Tuning a minibinder against a bacterial histidine kinase

The target is a PAS/PAC sensor hybrid histidine kinase from a Nitrospirota bacterium, or possibly one domain of it.

Target sequence: MKKILIVDDDDTIRDVLSYALSEFGYKTFKANNGVKALEALELNPDIEIVILDLRMPVMSGQELCPRLKKLKPSLKVIVSSAFVDEITLKELHDIGVRCILRKPYPLELLNDIITDLSRCQEI

Starting 71-residue minibinder: MSSSSSSKRRAVVALFKAIKKALKRYGKKLVKEKKEEEDEEEVKREVRAILFTLLQILDQILEFILSIIDQ

The predicted pose of the binder on its target:
Amino acid sequence: MKKILIVDDDDTIRDVLSYALSEFGYKTFKANNGVKALEALELNPDIEIVILDLRMPVMSGQELCPRLKKLKPSLKVIVSSAFVDEITLKELHDIGVRCILRKPYPLELLNDIITDLSRCQEI
Amino acid sequence: MSSSSSSKRRAVVALFKAIKKALKRYGKKLVKEKKEEEDEEEVKREVRAILFTLLQILDQILEFILSIIDQ
């Protein structure tokens, strides 16, 4: 059973996504900001995948990703964003984030990517 | 001018959060109305998929509006 951390400051979409992924058979963890995401990974070091929203007020996704990877270098990061410009895309690629999903995307696509992260090629 | 733009951003963000919560409540209501039927699990999955898509579209619209405010 894959363990997935969902990081999004919006309670509504975080809850809906968490429930949907649980229905696919994953164990989910939730964090409403970057500090809480780091704490969750420390408490649950067997979390394999993080789904991360870039728009967060306390700590940006660009700031969070390197810190998560430092704690767990094998951690797989999927970025979920309504908007990604070329500068942000380059920043994410430079820190090793390969999976960037532009909203809106269907749940089935997310599940396919969770199953096989090599399908998420944004370069 | 920066203060005015910040006030507009906060107001729009708050509005969209309220809309998202209303959509979630409506989705729960639809599932509850079908709770006793043999297709309850299928209805749950369908409602959730639609809700997730709508919430994401709202995020896309919000980002567009914020980009206009920031101009």
């Amino acid at each position: 059973m894959k363990k997935i951390l969902i990081v999004d400051d919006d309670d509504t979409i975080r809850d809906v996504l968490s429930y949907a992924l649980s229905e696919f058979g994953y164990k989910t963890f939730k964090a409403n900001n970057g500090v809480k995401a780091l704490e969750a990974l420390e408490l649950n070091p067997d979390i394999e995948i993080v789904i991360l929203d870039l728009r967060m007020p306390v700590m940006s996704g660009q700031e969070l990703c390197p810190r998560l990877k430092k704690l767990k270098p094998s951690l797989k990061v999927i970025v979920s964003s309504a908007f990604v410009d070329e500068i942000t895309l380059k920043e994410l690629h430079d820190i090793g984030v390969r999976c960037i999903l532009r909203k809106p995307y269907p749940l089935e696509l997310l599940n396919d990517i969770i199953t096989d992260l090599s399908r998420c090629q944004e370069i | 001018m920066s203060s005015s733009s910040s006030s507009k951003r906060r107001a729009v963000v708050a509005l969209f959060k309220a809309i998202k919560k209303a959509l979630k409540r409506y989705g729960k209501k639809l599932v509850k109305e079908k709770k006793e039927e043999e297709d309850e699990e299928e209805v749950k999955r369908e409602v959730r998929a639609i809700l997730f898509t709508l919430l994401q579209i709202l995020d896309q619209i919000l980002e567009f509006i914020l980009s206009i405010i920031d101009q």

The target's site combines a hydrophobic helix face, including Ile13, Val16 and Tyr19, with the stretch from Lys103 to Leu107 and charged residues such as Asp10, Glu23 and Arg55. Two binder helices lie against it. All structures and binding effects here are computed, not measured. Each trial mutates the current lead, initially the starting design, and is compared with it.

Trial 1. R48L+F64S replaces Arg48, which rests on target Tyr19 and Ala20, and Phe64, which has no lasting contact. Carrying these mutations, the binder is predicted to attach more firmly, and becomes the current lead. Leu48 also reaches target Glu23, which gains a salt bridge to binder Lys44. Leucine probably suits this largely nonpolar patch, though either mutation could be responsible.

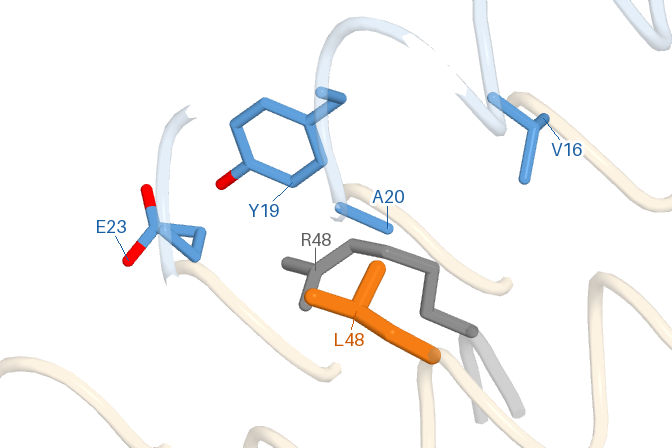
R48L, with the old side chain gray, the new one orange, and target Val16, Tyr19, Ala20 and Glu23 blue. In every panel, a dashed line is a polar contact in that particular model; a bond that most other predictions lack is treated as absent in the text.

Trial 2. L48F+Q60Y changes that leucine and Gln60, which touches target Pro104 and hydrogen-bonds to the Lys103 backbone. In this binder, the pair hardly alters predicted binding and is dropped. Tyr60 moves to target Phe83 while Phe48 loses Glu23, so gains and losses may cancel.

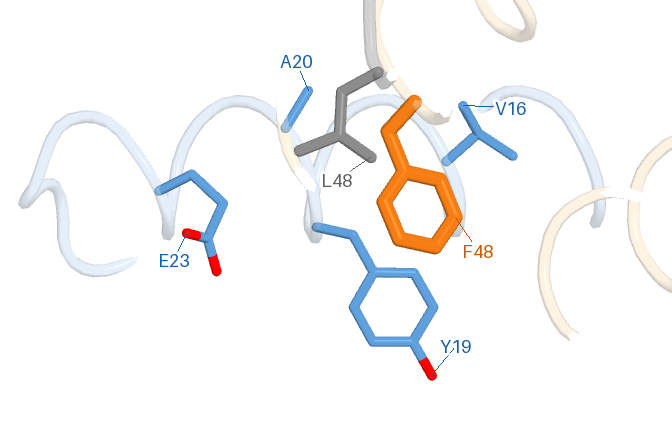
L48F beside target Val16, Tyr19, Ala20 and Glu23.

Trial 3. K24I+A49L+Q56N alters Lys24, salt-bridged to target Asp15; Ala49, against target Leu107; and Gln56, hydrogen-bonded to the target's Tyr105 backbone. Under this variant, interaction is expected to be disfavoured. Asn56 keeps the hydrogen bond and Leu49 its partner, but Ile24 loses the bridge. The cause cannot be isolated.

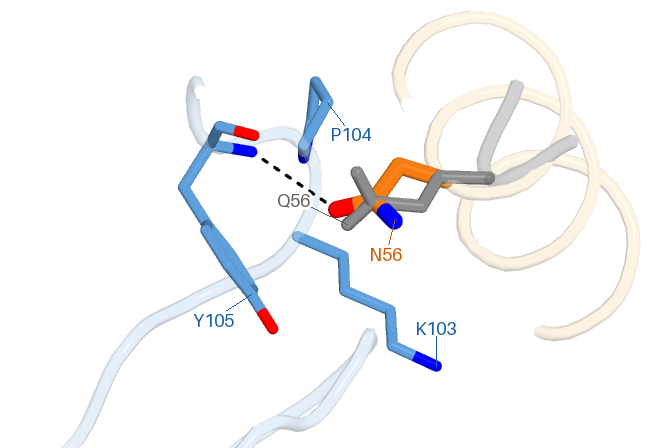
Q56N beside target Lys103, Pro104 and Tyr105.

Trial 4. K24D+L51A+E63S changes Lys24 again, along with Leu51, which touches target Val16, and Glu63, paired with target Arg55. The change seems to hurt predicted binding. Ala51 and Ser63 lose steady contact, and Asp24 puts an acid where lysine paired with target Asp15. Any of these could contribute.

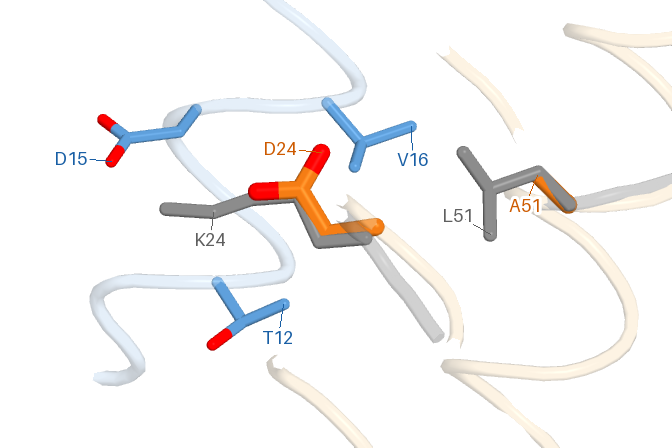
K24D+L51A beside target Thr12, Asp15 and Val16.

Trial 5. K24R+L55Y replaces Lys24 and Leu55, which both touch target Thr12 and Val16, the leucine also meeting Ile13. With these mutations, the binder is expected to hold less firmly. Neither new residue reaches Val16, and Arg24 forms no salt bridge. Contacts elsewhere also disappear, suggesting that the bulky tyrosine may shift the binder.

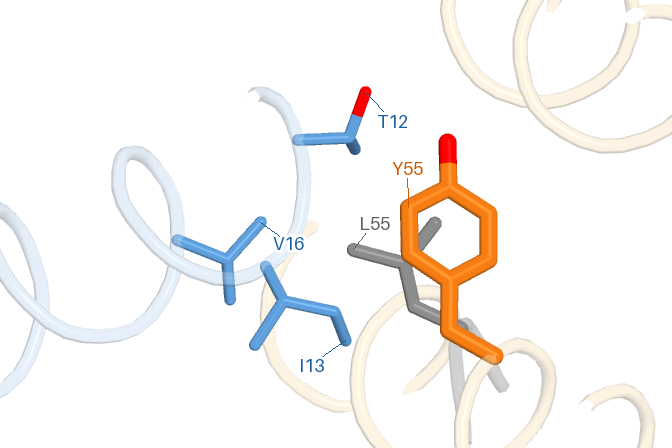
L55Y beside target Thr12, Ile13 and Val16.

Trial 6. K24A+K28R changes Lys24, the partner of target Asp15, and Lys28, which grazes target Tyr19. The pair leaves modelled binding about the same and is not kept. Ala24 and Arg28 only brush the target, so the Lys24 salt bridge appears dispensable.

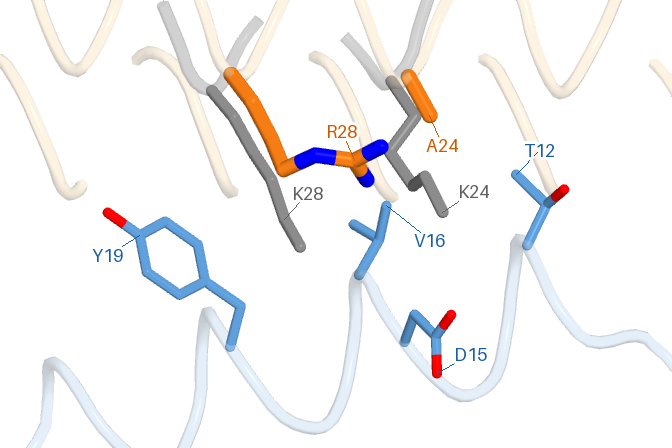
K24A+K28R beside target Thr12, Asp15, Val16 and Tyr19.

Trial 7. K20L+K35R replaces Lys20, which pairs with target Asp10 and touches Thr12, and Lys35, which lacks a steady partner. Interaction is predicted to be disfavoured. Leu20 keeps Thr12 but loses the salt bridge, and a nonpolar side chain may be poorly suited to this polar spot.

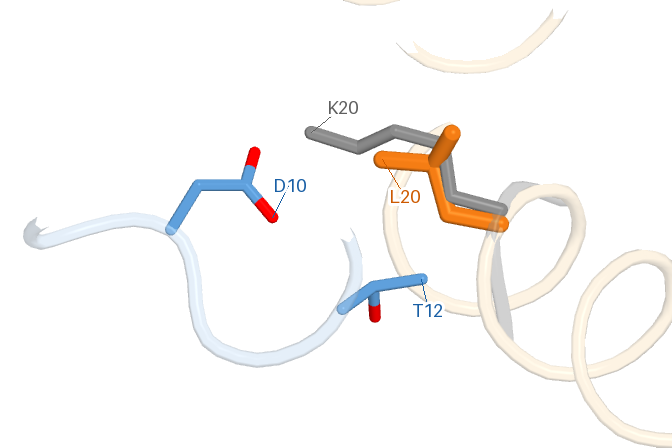
K20L beside target Asp10 and Thr12.

Trial 8. K20H+V31M+Q56W alters the same Lys20, plus Val31, against target Tyr19, and Gln56, at target Pro104 and Tyr105. The change seems to hurt predicted binding badly. The binder can no longer be placed reliably, so contacts offer no explanation. Tryptophan may simply be too large here.

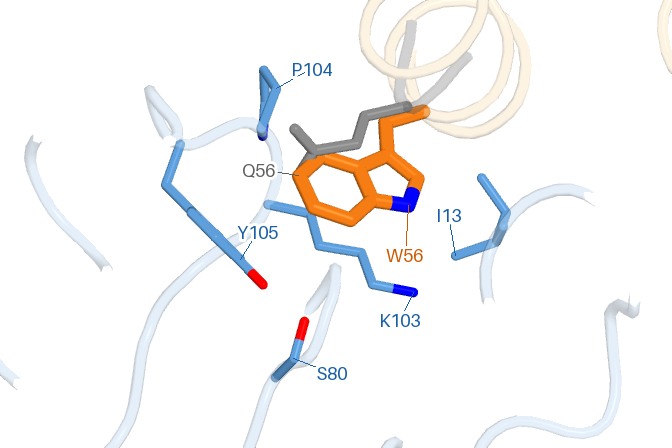
Q56W beside target Ile13, Ser80, Lys103, Pro104 and Tyr105.

Trial 9. L55V+Q60M changes Leu55, on target Thr12, Ile13 and Val16, and Gln60, at target Lys103 and Pro104. Carrying both, the binder is predicted to attach about as firmly, and the current lead stays. Met60 lies against the same loop without the hydrogen bond. Val55 gives up target Val16, but binder Phe52 picks it up, perhaps compensating.

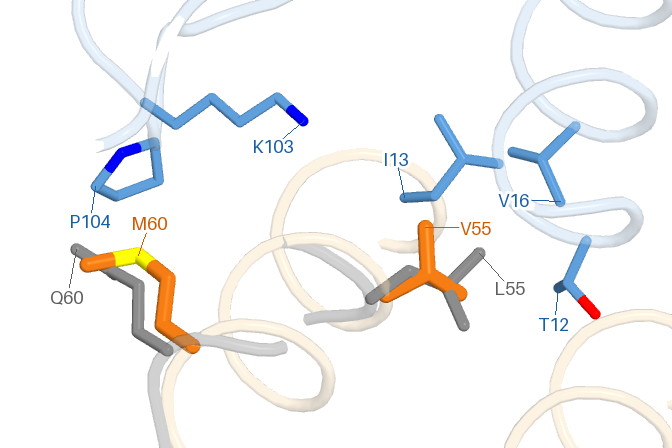
L55V+Q60M beside target Thr12, Ile13, Val16, Lys103 and Pro104.

Trial 10. K24Y+F52R replaces Lys24, paired with target Asp15, and Phe52, nestled among target Leu17, Tyr105 and Leu107. In this binder, the pair sharply reduces computed binding. No dependable bound arrangement emerges. Placing a charge in that hydrophobic cluster is the likeliest cause, though Tyr24 may contribute.

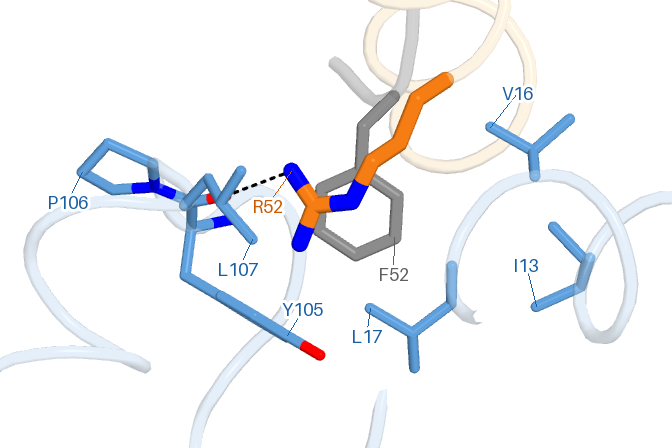
F52R beside target Ile13, Val16, Leu17, Tyr105 and Leu107.

Trial 11. R45M+L48Y changes Arg45, against target Phe24, and Leu48, on target Tyr19, Ala20 and Glu23. Under this variant, predicted interaction is essentially unaffected, and neither mutation is kept. Met45 covers target Glu23 and Phe24, while Tyr48 meets target Val16 and Tyr19. This region appears to accept several side-chain shapes.

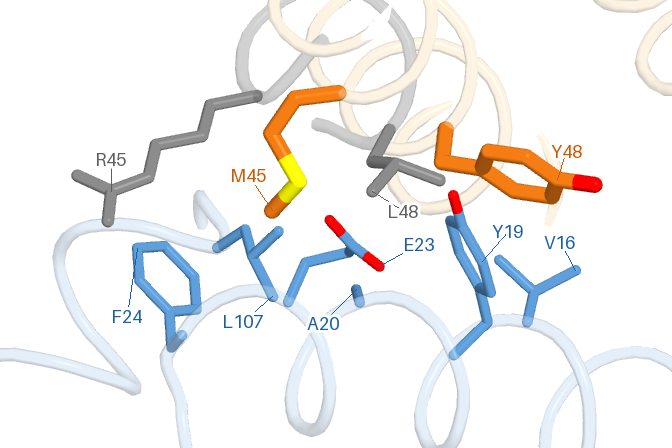
R45M+L48Y beside target Val16, Tyr19, Ala20, Glu23 and Phe24.

Trial 12. Q56L+E63Q+S67M alters Gln56, hydrogen-bonded to target Tyr105; Glu63, paired with target Arg55; and Ser67, without steady contact. The change seems to help predicted binding, and all three join the current lead. Leu56 fits against target Ile13, Lys103, Pro104 and Tyr105. Gln63 hydrogen-bonds to Arg55 and touches target Ala82 and Phe83, and Met67 also reaches Phe83. Broader packing plausibly outweighs the lost polar interactions.

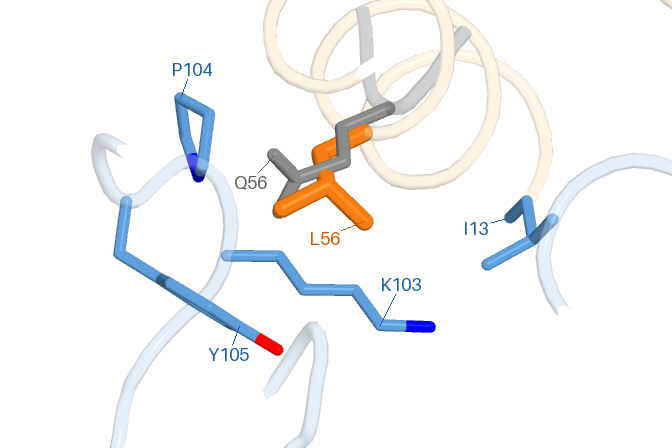
Q56L beside target Ile13, Lys103, Pro104 and Tyr105.

Trial 13. K20N+K21Q replaces Lys20, bridged to target Asp10, and Lys21, which skims target Thr12. The binder is expected to attach with similar firmness, so the current lead stays. Asn20 keeps Thr12 without the bridge. Set beside trial 7, this suggests that polarity matters more than charge here.

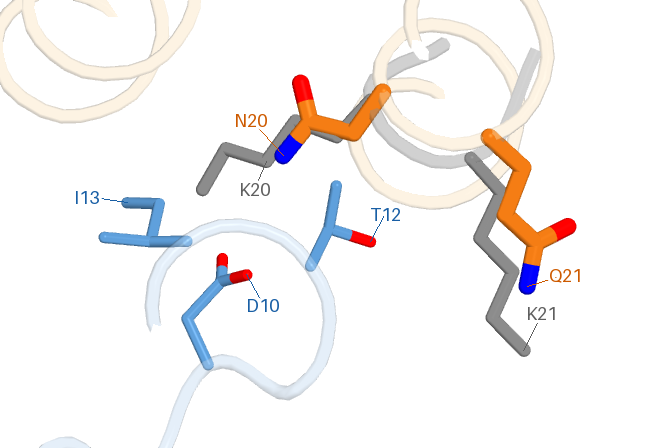
K20N+K21Q beside target Asp10, Thr12 and Ile13.

Trial 14. V31N+L55E changes Val31, now just brushing target Tyr19, and Leu55, on target Thr12 and Val16. The pair greatly reduces predicted binding. The binder's placement becomes uncertain, probably because glutamate is costly to bury where leucine and valine both fit, although Asn31 is not tested alone.

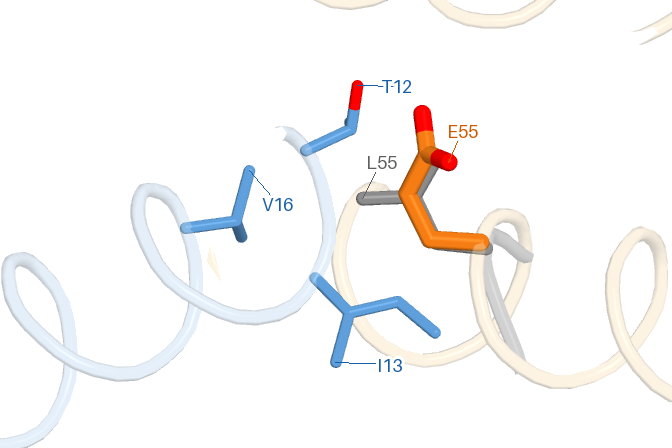
L55E beside target Thr12, Ile13 and Val16.

Trial 15. L51I+D59M replaces Leu51, on target Val16, and Asp59, which touches target Ile13 and pairs with Lys103 near the target's Asp10 and Asp53. Modelled interaction is strongly disfavoured. Ile51 only grazes Val16, and Met59 only grazes Asp10. Losing the Lys103 salt bridge may cost more than relieving the repulsion between acids gains.

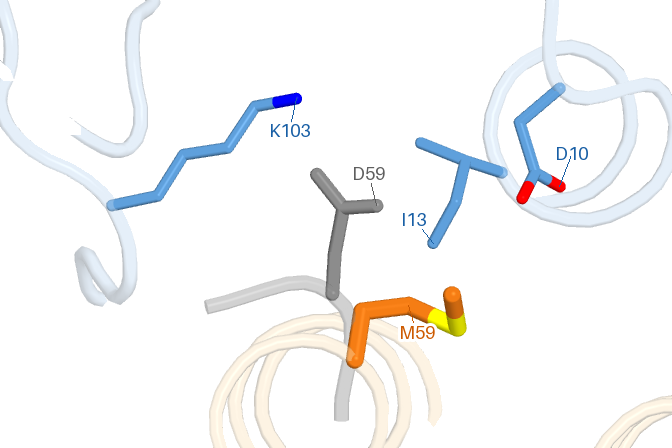
D59M beside target Asp10, Ile13 and Lys103.

Trial 16. K21N+D59I changes Lys21, lightly touching target Thr12, and again Asp59, the partner of target Lys103. The change seems to hurt computed binding severely. Ile59 contacts target Asp10 and Ile13 but cannot form the bridge, and binder Gln63 loses its packing. With two different replacements faring alike, Asp59 looks important, though neither comes alone.

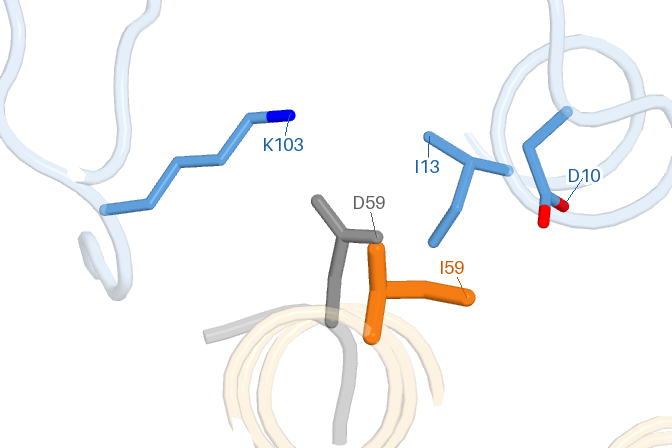
D59I beside target Asp10, Ile13 and Lys103.

Trial 17. K28M+Q60Y replaces Lys28, now without steady contact, and Gln60, now only skimming target Ala82, Lys103 and Pro104. Carrying both, the binder is predicted to attach more firmly, and becomes the current lead. Met28 meets target Tyr19, and Tyr60 spans target Ala82, Phe83 and Pro104. Q60Y brings no net gain in trial 2, so its companion mutation or its new neighbours probably matter.

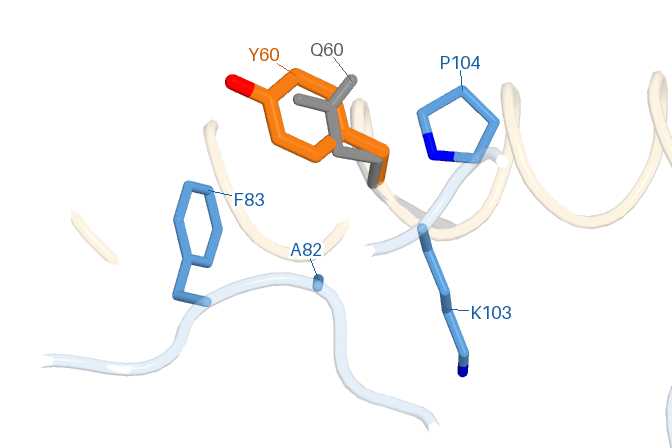
Q60Y beside target Ala82, Phe83, Lys103 and Pro104.

Trial 18. L30I+K44R changes Leu30, which has no stable target contact, and Lys44, which lies against target Glu23 in a salt bridge. In this binder, the pair boosts predicted binding and is kept. Arg44 retains the bridge and Ile30 gains no partner, so the contacts do not explain the improvement.

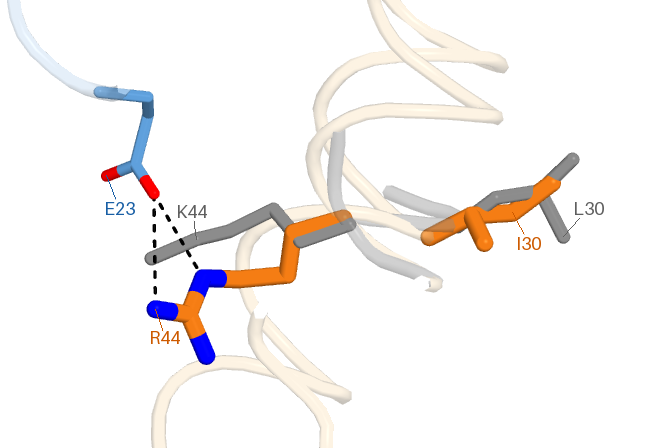
L30I+K44R with target Glu23.

The best design comes from trial 18 and carries K28M+L30I+K44R+R48L+Q56L+Q60Y+E63Q+F64S+S67M. It is predicted to bind far better than the starting design, with a confidently modelled interface.

Final sequence: MSSSSSSKRRAVVALFKAIKKALKRYGMKIVKEKKEEEDEEEVRREVLAILFTLLLILDYILQSILMIIDQ

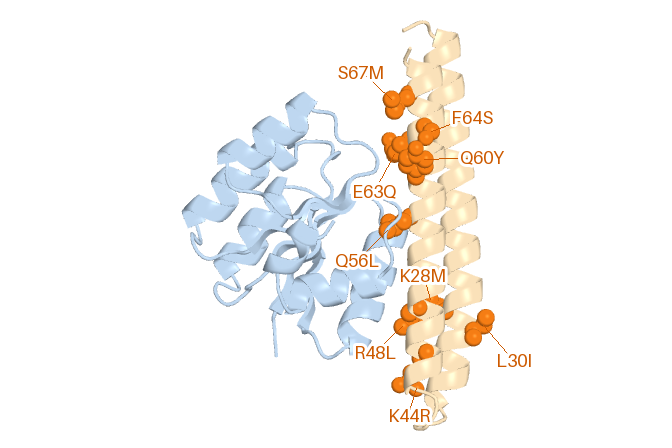
The final complex, with the target pale blue, the binder pale orange, and side chains that differ from the start as orange spheres.

The predictions favour a hydrophobic core on the binder's second helix: Phe52 against target Leu17, Tyr105 and Leu107, leucine or valine at 55, and leucines at 51 and 56. Beside it they favour Asp59, paired with target Lys103 despite the nearby acids. Packing extends to target Phe83 through binder Tyr60, Gln63 and Met67, and to target Tyr19 through binder Met28 and Leu48, while Arg44 pairs with target Glu23.

Binder position 48 tolerates aromatic rings, 20 seems best kept polar, and 24 can do without its charge. The predictions argue against charge at 52 or 55, large aromatics at 55 or 56, and hydrophobic replacements at 59. Because every trial combines mutations, each of these single-position preferences remains an inference.